The starting design was a 71-residue minibinder that laid two helices against a DUF5615 domain-containing protein from an unclassified Chloroflexota bacterium. All structures and effects reported here were computed from predictions of the interface, and none was measured.

Target sequence: MKLVLDEHYSYRIAEQLRGRGYDVVAVVEQSKRRELRDDVLFEWAQREGRVLLTENVKDFMPLHHVRVARSEQHCGLLLTSSSRFPRSRSGIGKLADAIAAFLEAHAYDDSVKGGVVWL

Starting binder sequence: SEEARARRRAKLEALLANAESFLEDMVLPKMAEAERMKDGGARRRLMKEMEDFREGVEGFIALLRVLLRQV

In silico complex, binder last:
């Protein structure tokens, strides 16, 4: 399973997870994808075969709705909460561990495909 | 074609069940938790976050129910 973190997340999380053997990138590591509109980011994630991790439910759920309504296959949306996983420097390790646990649980599982999952 | 309709119905039903469980097991309990917090920035942030989740999930559930009627 491949994952992309939206622009609110540090590249350091993606680096740590890659060092542990997971295919994770951050949008901020992609110079030409910095400041992309949400719809463009979501579409790029689908083209790359990546589940998109975000806490921005308001902006990304409608995009997910459209895909489901059109019966279009998509890689899935992974939602998280800053109330549960703070983006602070001290909270980065816990978020990275939760992401790793999710990826391990779904390593050979297509159940995330086309759906919404909560971290 | 009948196979395709059955597969789509099953997928939509699984999505609906997952969304309903998320609403009941996470979103609503977290909103209740926020209601018990003292007034302040932390309470406002949690409540707003959960209200956004609730709105998104309820919209998705409504969409799924419409789509299931059409299958």
């Amino acid at each position: 399973m491949k994952l992309v973190l939206d622009e609110h997340y540090s590249y350091r999380i993606a680096e740590q997870l890659r060092g542990r053997g997971y295919d994770v990138v951050a949008v901020v590591e992609q110079s030409k994808r910095r400041e992309l509109r949400d719809d463009v980011l979501f579409e790029w994630a689908q083209r790359e075969g990546r589940v998109l991790l975000t806490e921005n439910v308001k902006d990304f759920m409608p995009l997910h709705h459209v895909r489901v309504a059109r019966s279009e296959q998509h890689c899935g949306l992974l939602l998280t909460s800053s109330s549960r996983f703070p983006r602070s420097r001290s909270g980065i390790g816990k978020l990275a561990d939760a992401i790793a646990a999710f990826l391990e649980a779904h390593a050979y599982d297509d159940s995330v495909k086309g759906g919404v999952v909560w971290l | 074609s009948e196979e395709a309709r059955a597969r789509r119905r099953a997928k939509l039903e699984a999505l609906l069940a997952n969304a309903e469980s998320f609403l009941e097991d996470m979103v609503l309990p977290k909103m209740a938790e926020a209601e018990r917090m003292k007034d302040g920035g932390a309470r406002r942030r949690l409540m707003k976050e959960m209200e956004d989740f609730r709105e998104g999930v309820e919209g998705f559930i409504a969409l799924l129910r419409v789509l299931l009627r059409q299958v």

On the binder's first helix, Arg8 and Lys11 hydrogen-bonded to target Ser71 and the Lys113 backbone, respectively, while Leu15 lay against target Val68 and Phe22 against Trp118. On the second, Glu49 reached the target's Ser81–Ser83 loop, Phe53 met target Val57, Leu79 and Trp118, and Phe60, Leu63 and Leu67 lined the target helix from Met61 to Ala69. This design was the first baseline.

The first variant changed binder glutamate 49 to asparagine. The glutamate had hydrogen-bonded to target Ser81, Ser83 and the Ser82 backbone, close to the like-charged Glu55. Predicted binding was weaker than the baseline's. No reliable pose emerged, suggesting that the serine bonds mattered more than any repulsion.

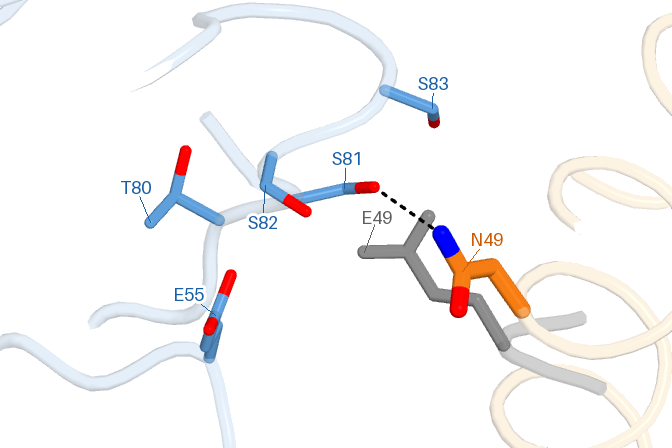
Glutamate 49 to asparagine near target Glu55 and Ser81–Ser83, with the old side chain gray, the new one orange and target residues blue. In every panel, a dashed line is a polar contact in that particular model; the description keeps to bonds found in a majority of the models.

Binder phenylalanine 22, which rested on target Trp118, was changed to leucine. The change was classed as neutral for predicted affinity. Leucine only grazed target Val116 and Trp118, but binder Met26 and Met50 now reached Trp118, perhaps compensating for the missing ring.

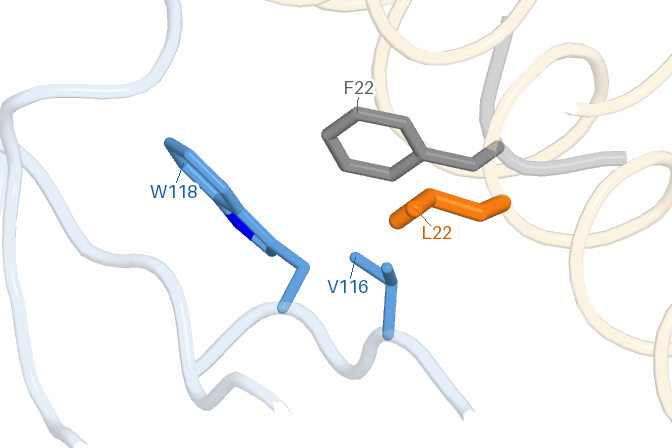
Phenylalanine 22 to leucine beside target Val116 and Trp118.

Binder glutamate 49, the serine loop's partner, was next changed to phenylalanine. The prediction pointed to a probable loss of affinity. The binder could not be placed with confidence, plausibly because a nonpolar ring cannot replace hydrogen bonds to serine hydroxyls.

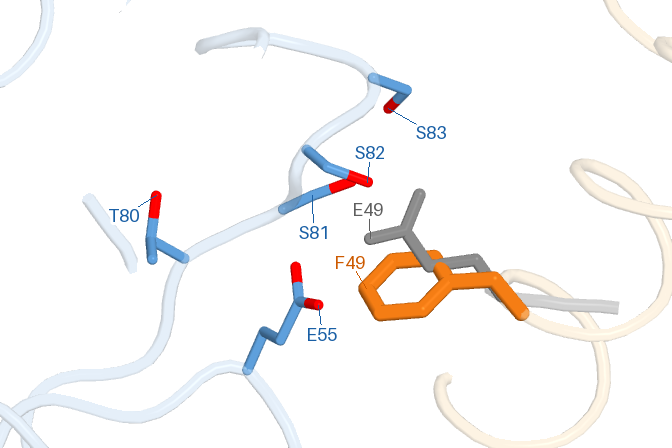
Glutamate 49 to phenylalanine near target Glu55 and Ser81–Ser83.

Binder phenylalanine 60, which lay against target Met61, His64, His65 and Val68, was changed to arginine. This made for a far better predicted binder, which became the baseline. The pose shifted, with arginine lying along target Met61, Val116 and Trp118 and hydrogen-bonding to His64. Binder Lys11, Asn18 and Phe22 gained contacts with target Ser111, the Trp118 backbone and Leu119, respectively, while Arg8, Glu49 and Leu63 lost theirs with Ser71, Ser82 and His65. A long side chain with a polar tip may have suited this partly polar patch.

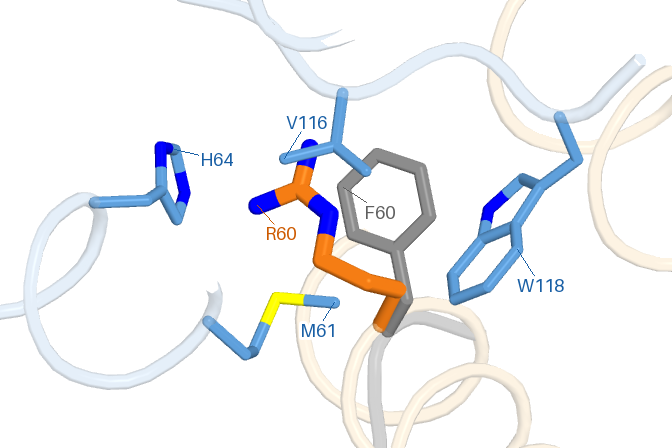
Phenylalanine 60 to arginine among target Met61, His64, Val116 and Trp118, with the old binder laid onto the new pose.

Binder glutamate 49, still bonded to target Ser81 and Ser83, was changed to aspartate. Adopting this change was expected to cause a large loss of binding. No dependable pose was found. Since aspartate keeps the charge but is one carbon shorter, reach appeared to matter.

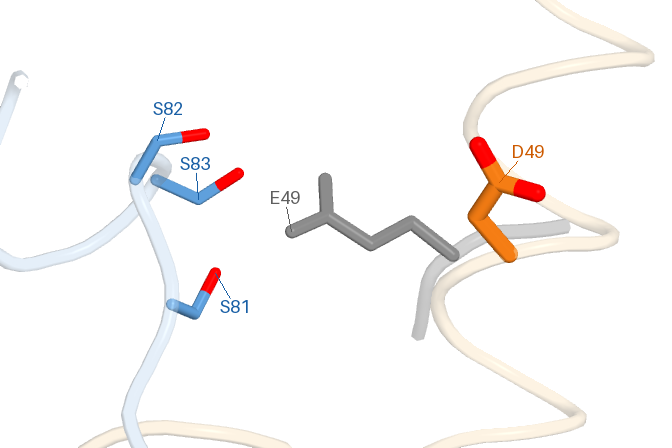
Glutamate 49 to aspartate near target Ser81–Ser83, overlaid on the baseline pose.

Binder asparagine 18, which touched target Trp118 and hydrogen-bonded to its backbone, was changed to serine. Relative to the baseline, modelled binding was far weaker. The pose became uncertain, possibly because serine was too short to reach that backbone.

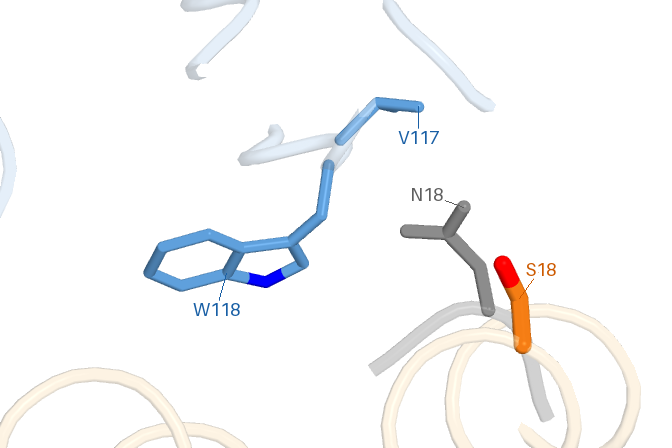
Asparagine 18 to serine near target Val117 and Trp118, overlaid on the baseline pose.

Binder lysine 30, which lay against target Ser83 and bonded to its backbone, was changed to arginine. The change was rated as strongly reducing predicted affinity. It left no trustworthy pose, and the contacts did not explain why so conservative a change cost so much.

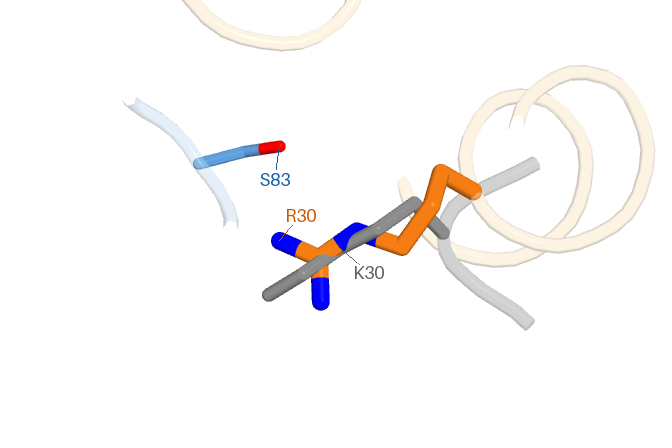
Lysine 30 to arginine beside target Ser83.

Binder phenylalanine 22, now against target Trp118 and Leu119, was changed to tyrosine. The computed result indicated a large drop in affinity. The binder's placement was unresolved; the added hydroxyl may have been crowded or left unpaired in this nonpolar site.

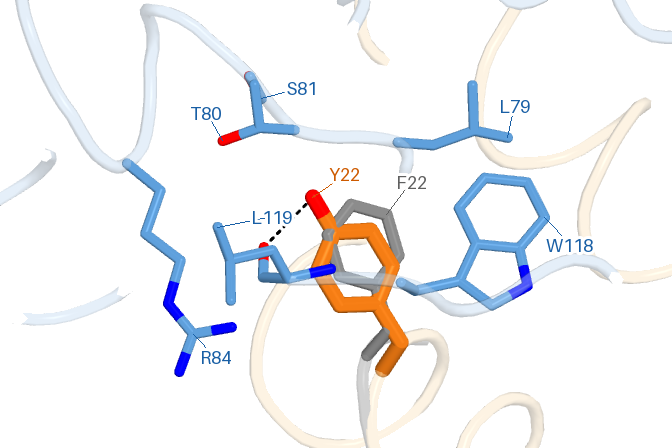
Phenylalanine 22 to tyrosine near target Leu79, Arg84, Trp118 and Leu119.

One variant combined binder lysine 11 to asparagine with alanine 19 to valine. The lysine had touched target Ser111, and the alanine had just brushed Trp118. The pair made for a much worse predicted binder. With no reliable pose, neither change could be singled out.

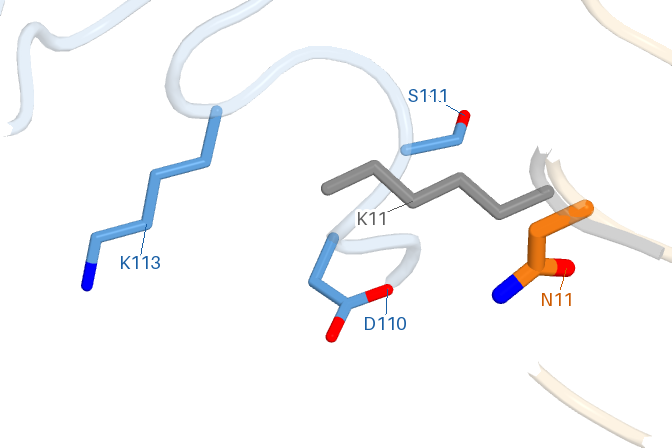
Lysine 11 to asparagine near target Asp110, Ser111 and Lys113, overlaid on the baseline pose.

Binder leucine 46, in only faint contact with target Ser83, was changed to threonine. A binder carrying this change was predicted to lose much of its binding. No settled pose resulted. So faint a contact hardly explained this, although leucine may have supported the binder's own fold.

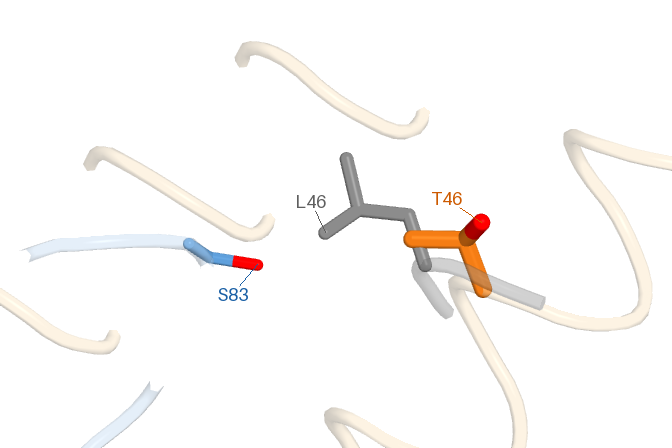
Leucine 46 to threonine near target Ser83, overlaid on the baseline pose.

Binder phenylalanine 22, the neighbor of target Trp118 and Leu119, was then changed to arginine. Predicted binding fell far below the baseline's. The complex could not be modelled confidently. Together with the tyrosine and the earlier leucine, this suggested a need for a nonpolar side chain.

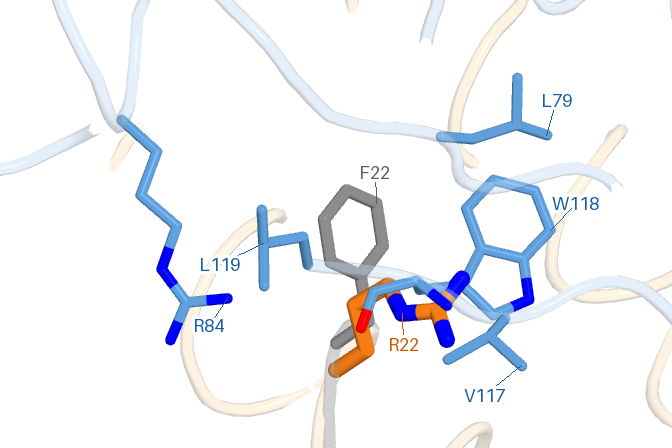
Phenylalanine 22 to arginine near target Arg84, Trp118 and Leu119, overlaid on the baseline pose.

Binder leucine 46, at the fringe of target Ser83, was also changed to arginine. This was classed as sharply lowering computed affinity. The pose was again uncertain. Both small and large polar replacements had now fared poorly, hinting that leucine's hydrophobicity mattered.

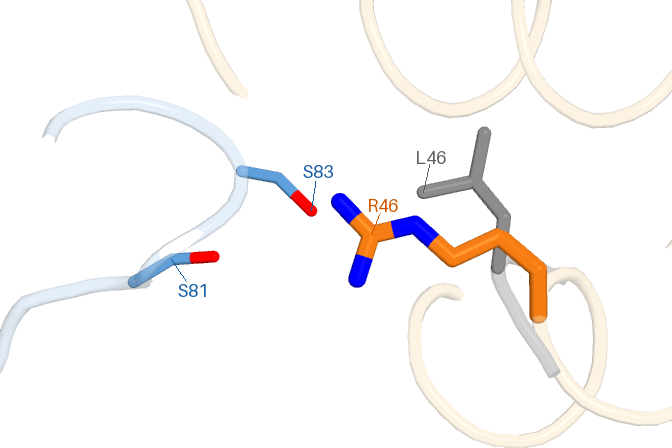
Leucine 46 to arginine near target Ser81 and Ser83, overlaid on the baseline pose.

Binder methionine 26 to phenylalanine was paired with leucine 67 to glutamine. The methionine had rested on target Ser81 and Arg84, while the leucine no longer had a consistent target contact. The prediction indicated a probable gain in affinity, and both changes entered the baseline. Phenylalanine also covered target Ser83, which binder Lys30 largely released, and glutamine stayed off the target. The ring's broader coverage was a plausible cause, but neither change was tested alone.

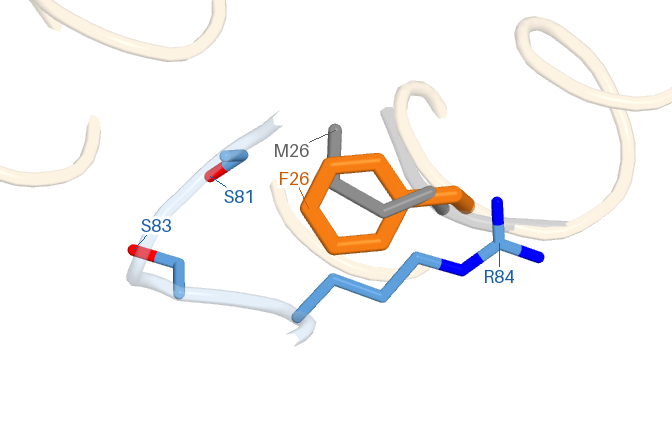
Methionine 26 to phenylalanine against target Ser81, Ser83 and Arg84.

Binder arginine 60, which lay on target Met61, Val116 and Trp118 and bonded to His64, was changed to tyrosine. This gave a far better predicted binder and was carried forward. Tyrosine packed against all of these residues and hydrogen-bonded to the Val116 backbone. Binder Asn18 also reached target Val117, and Leu63 met His65 and Val68. Tyrosine probably succeeded by combining a ring like the original phenylalanine's with a hydrogen-bonding tip, as arginine had offered.

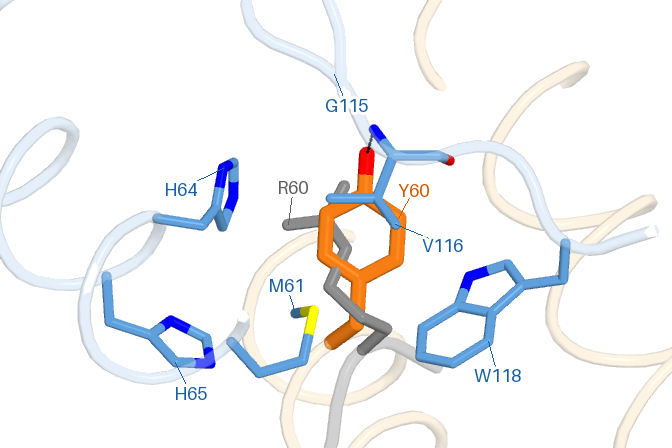
Arginine 60 to tyrosine among target Met61, His64, Val116 and Trp118.

Binder lysine 11 and alanine 19 were both changed to isoleucine. The lysine had touched target Ser111 and bonded to the Lys113 backbone, while the alanine had skimmed Trp118. Adopting both was expected to weaken binding greatly. Ile11 kept only the Ser111 contact and Ile19 pressed on Trp118, while binder Phe22 lost target Leu119 and Phe53 lost Thr80. Extra bulk at position 19 may have displaced these rings, though the pairing left this unproven.

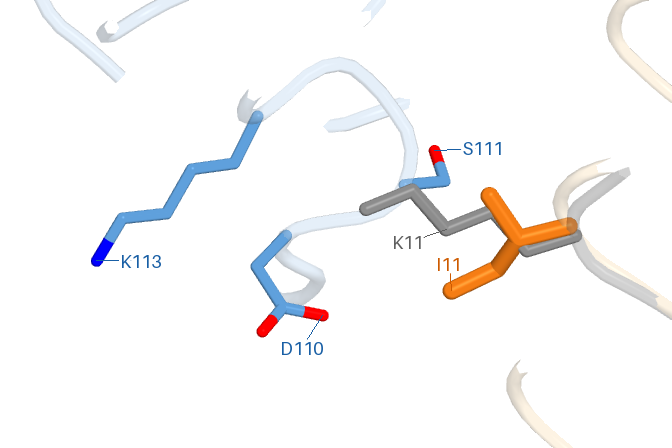
Lysine 11 to isoleucine near target Asp110, Ser111 and Lys113.

Binder phenylalanine 53 to leucine was combined with tyrosine 60 to tryptophan. The phenylalanine had touched target Val57, Thr80, Ser81 and Trp118, and the tyrosine Met61, His64, Val116 and Trp118. Modelled binding was weaker than the baseline's. Leucine retained only target Val57. Tryptophan kept His64 and the Val116 bond and added Gly115, but left Met61 and Trp118, and binder Leu63 lost target His65. Reduced packing around Trp118, at either position or both, was a likely cause.

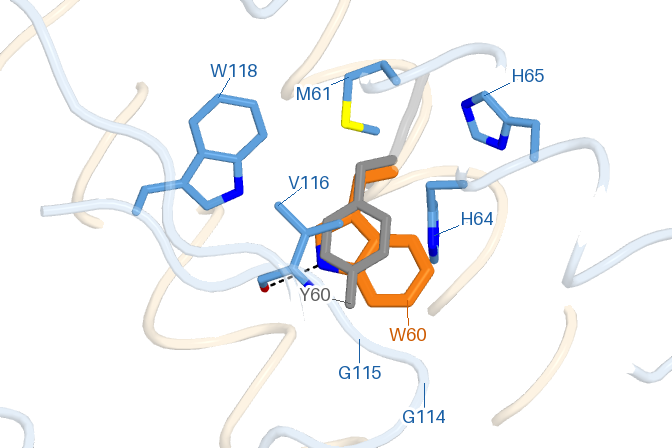
Tyrosine 60 to tryptophan near target Met61, His64, Gly115, Val116 and Trp118.

Binder lysine 30 to glutamate was paired with aspartate 52 to asparagine. The lysine had been only marginally touching target Ser83, and the aspartate lay against Lys58. The pair was rated neutral for predicted affinity. Glu30 made no lasting contact and Asn52 stayed on Lys58, suggesting that neither original charge was essential in this baseline, unless the effects cancelled.

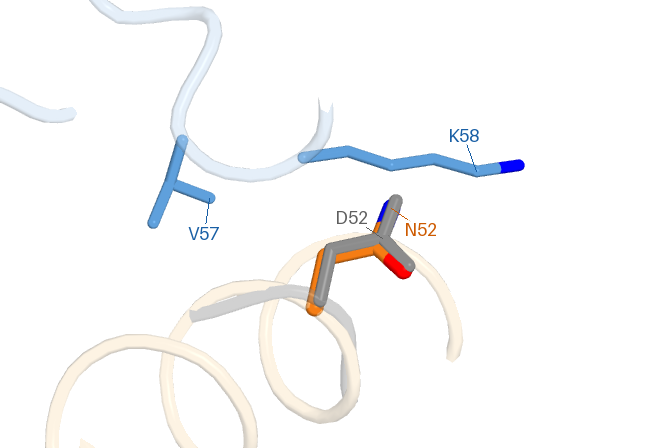
Aspartate 52 to asparagine beside target Val57 and Lys58.

Binder lysine 11, with its target Ser111 contact and Lys113 backbone bond, was changed alone to leucine. The prediction suggested no real difference in affinity. Leucine kept only the Ser111 contact, so the bond appeared dispensable.

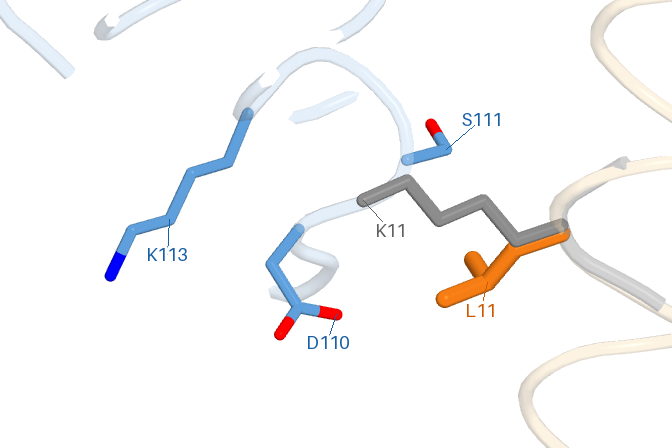
Lysine 11 to leucine near target Asp110, Ser111 and Lys113.

Binder lysine 11, beside target Ser111 and Lys113, was also changed to glutamate. This left predicted binding essentially unchanged. Glutamate likewise touched only Ser111. Tolerance of both leucine and a reversed charge cast suspicion on position 19 in the earlier pairs, although that position was never changed alone.

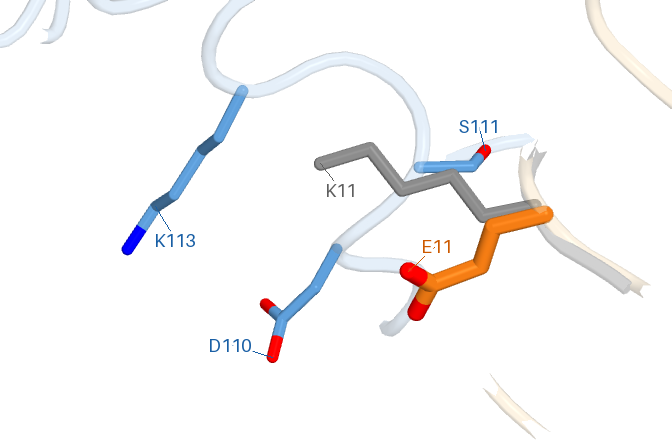
Lysine 11 to glutamate near target Asp110, Ser111 and Lys113.

The best design overall was the variant that introduced Tyr60 while retaining Phe26 and Gln67. Its interface was modelled with confidence, and its predicted binding was far better than the starting design's.

Final binder sequence: SEEARARRRAKLEALLANAESFLEDFVLPKMAEAERMKDGGARRRLMKEMEDFREGVEGYIALLRVQLRQV

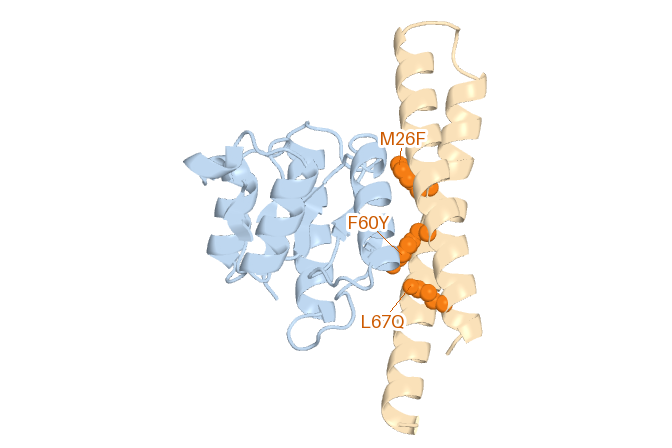
The final complex, with the target pale blue, the binder pale orange and side chains that differ from the start as orange spheres.

The predictions favored a binder that surrounded target Trp118 with Phe22, Phe53, Val57 and Tyr60, while Asn18 bonded to that tryptophan's backbone. Binder position 60 did best with a ring bearing a hydrogen-bond donor, able to pack between target Met61, His64 and Trp118 and bond to the Val116 backbone. At the target's serine loop, they favored the full reach of binder glutamate 49, with leucine kept at 46 and probably phenylalanine at 26. Binder position 11 accepted varied side chains, and positions 30 and 52 tolerated a joint change of charge.

The predictions argued against shorter or nonpolar residues at binder position 49, serine at 18, polar groups at 22 or 46, and arginine at 30 while lysine there still engaged target Ser83. With less certainty, they also disfavored enlarging Ala19 or shrinking Phe53 while enlarging Tyr60.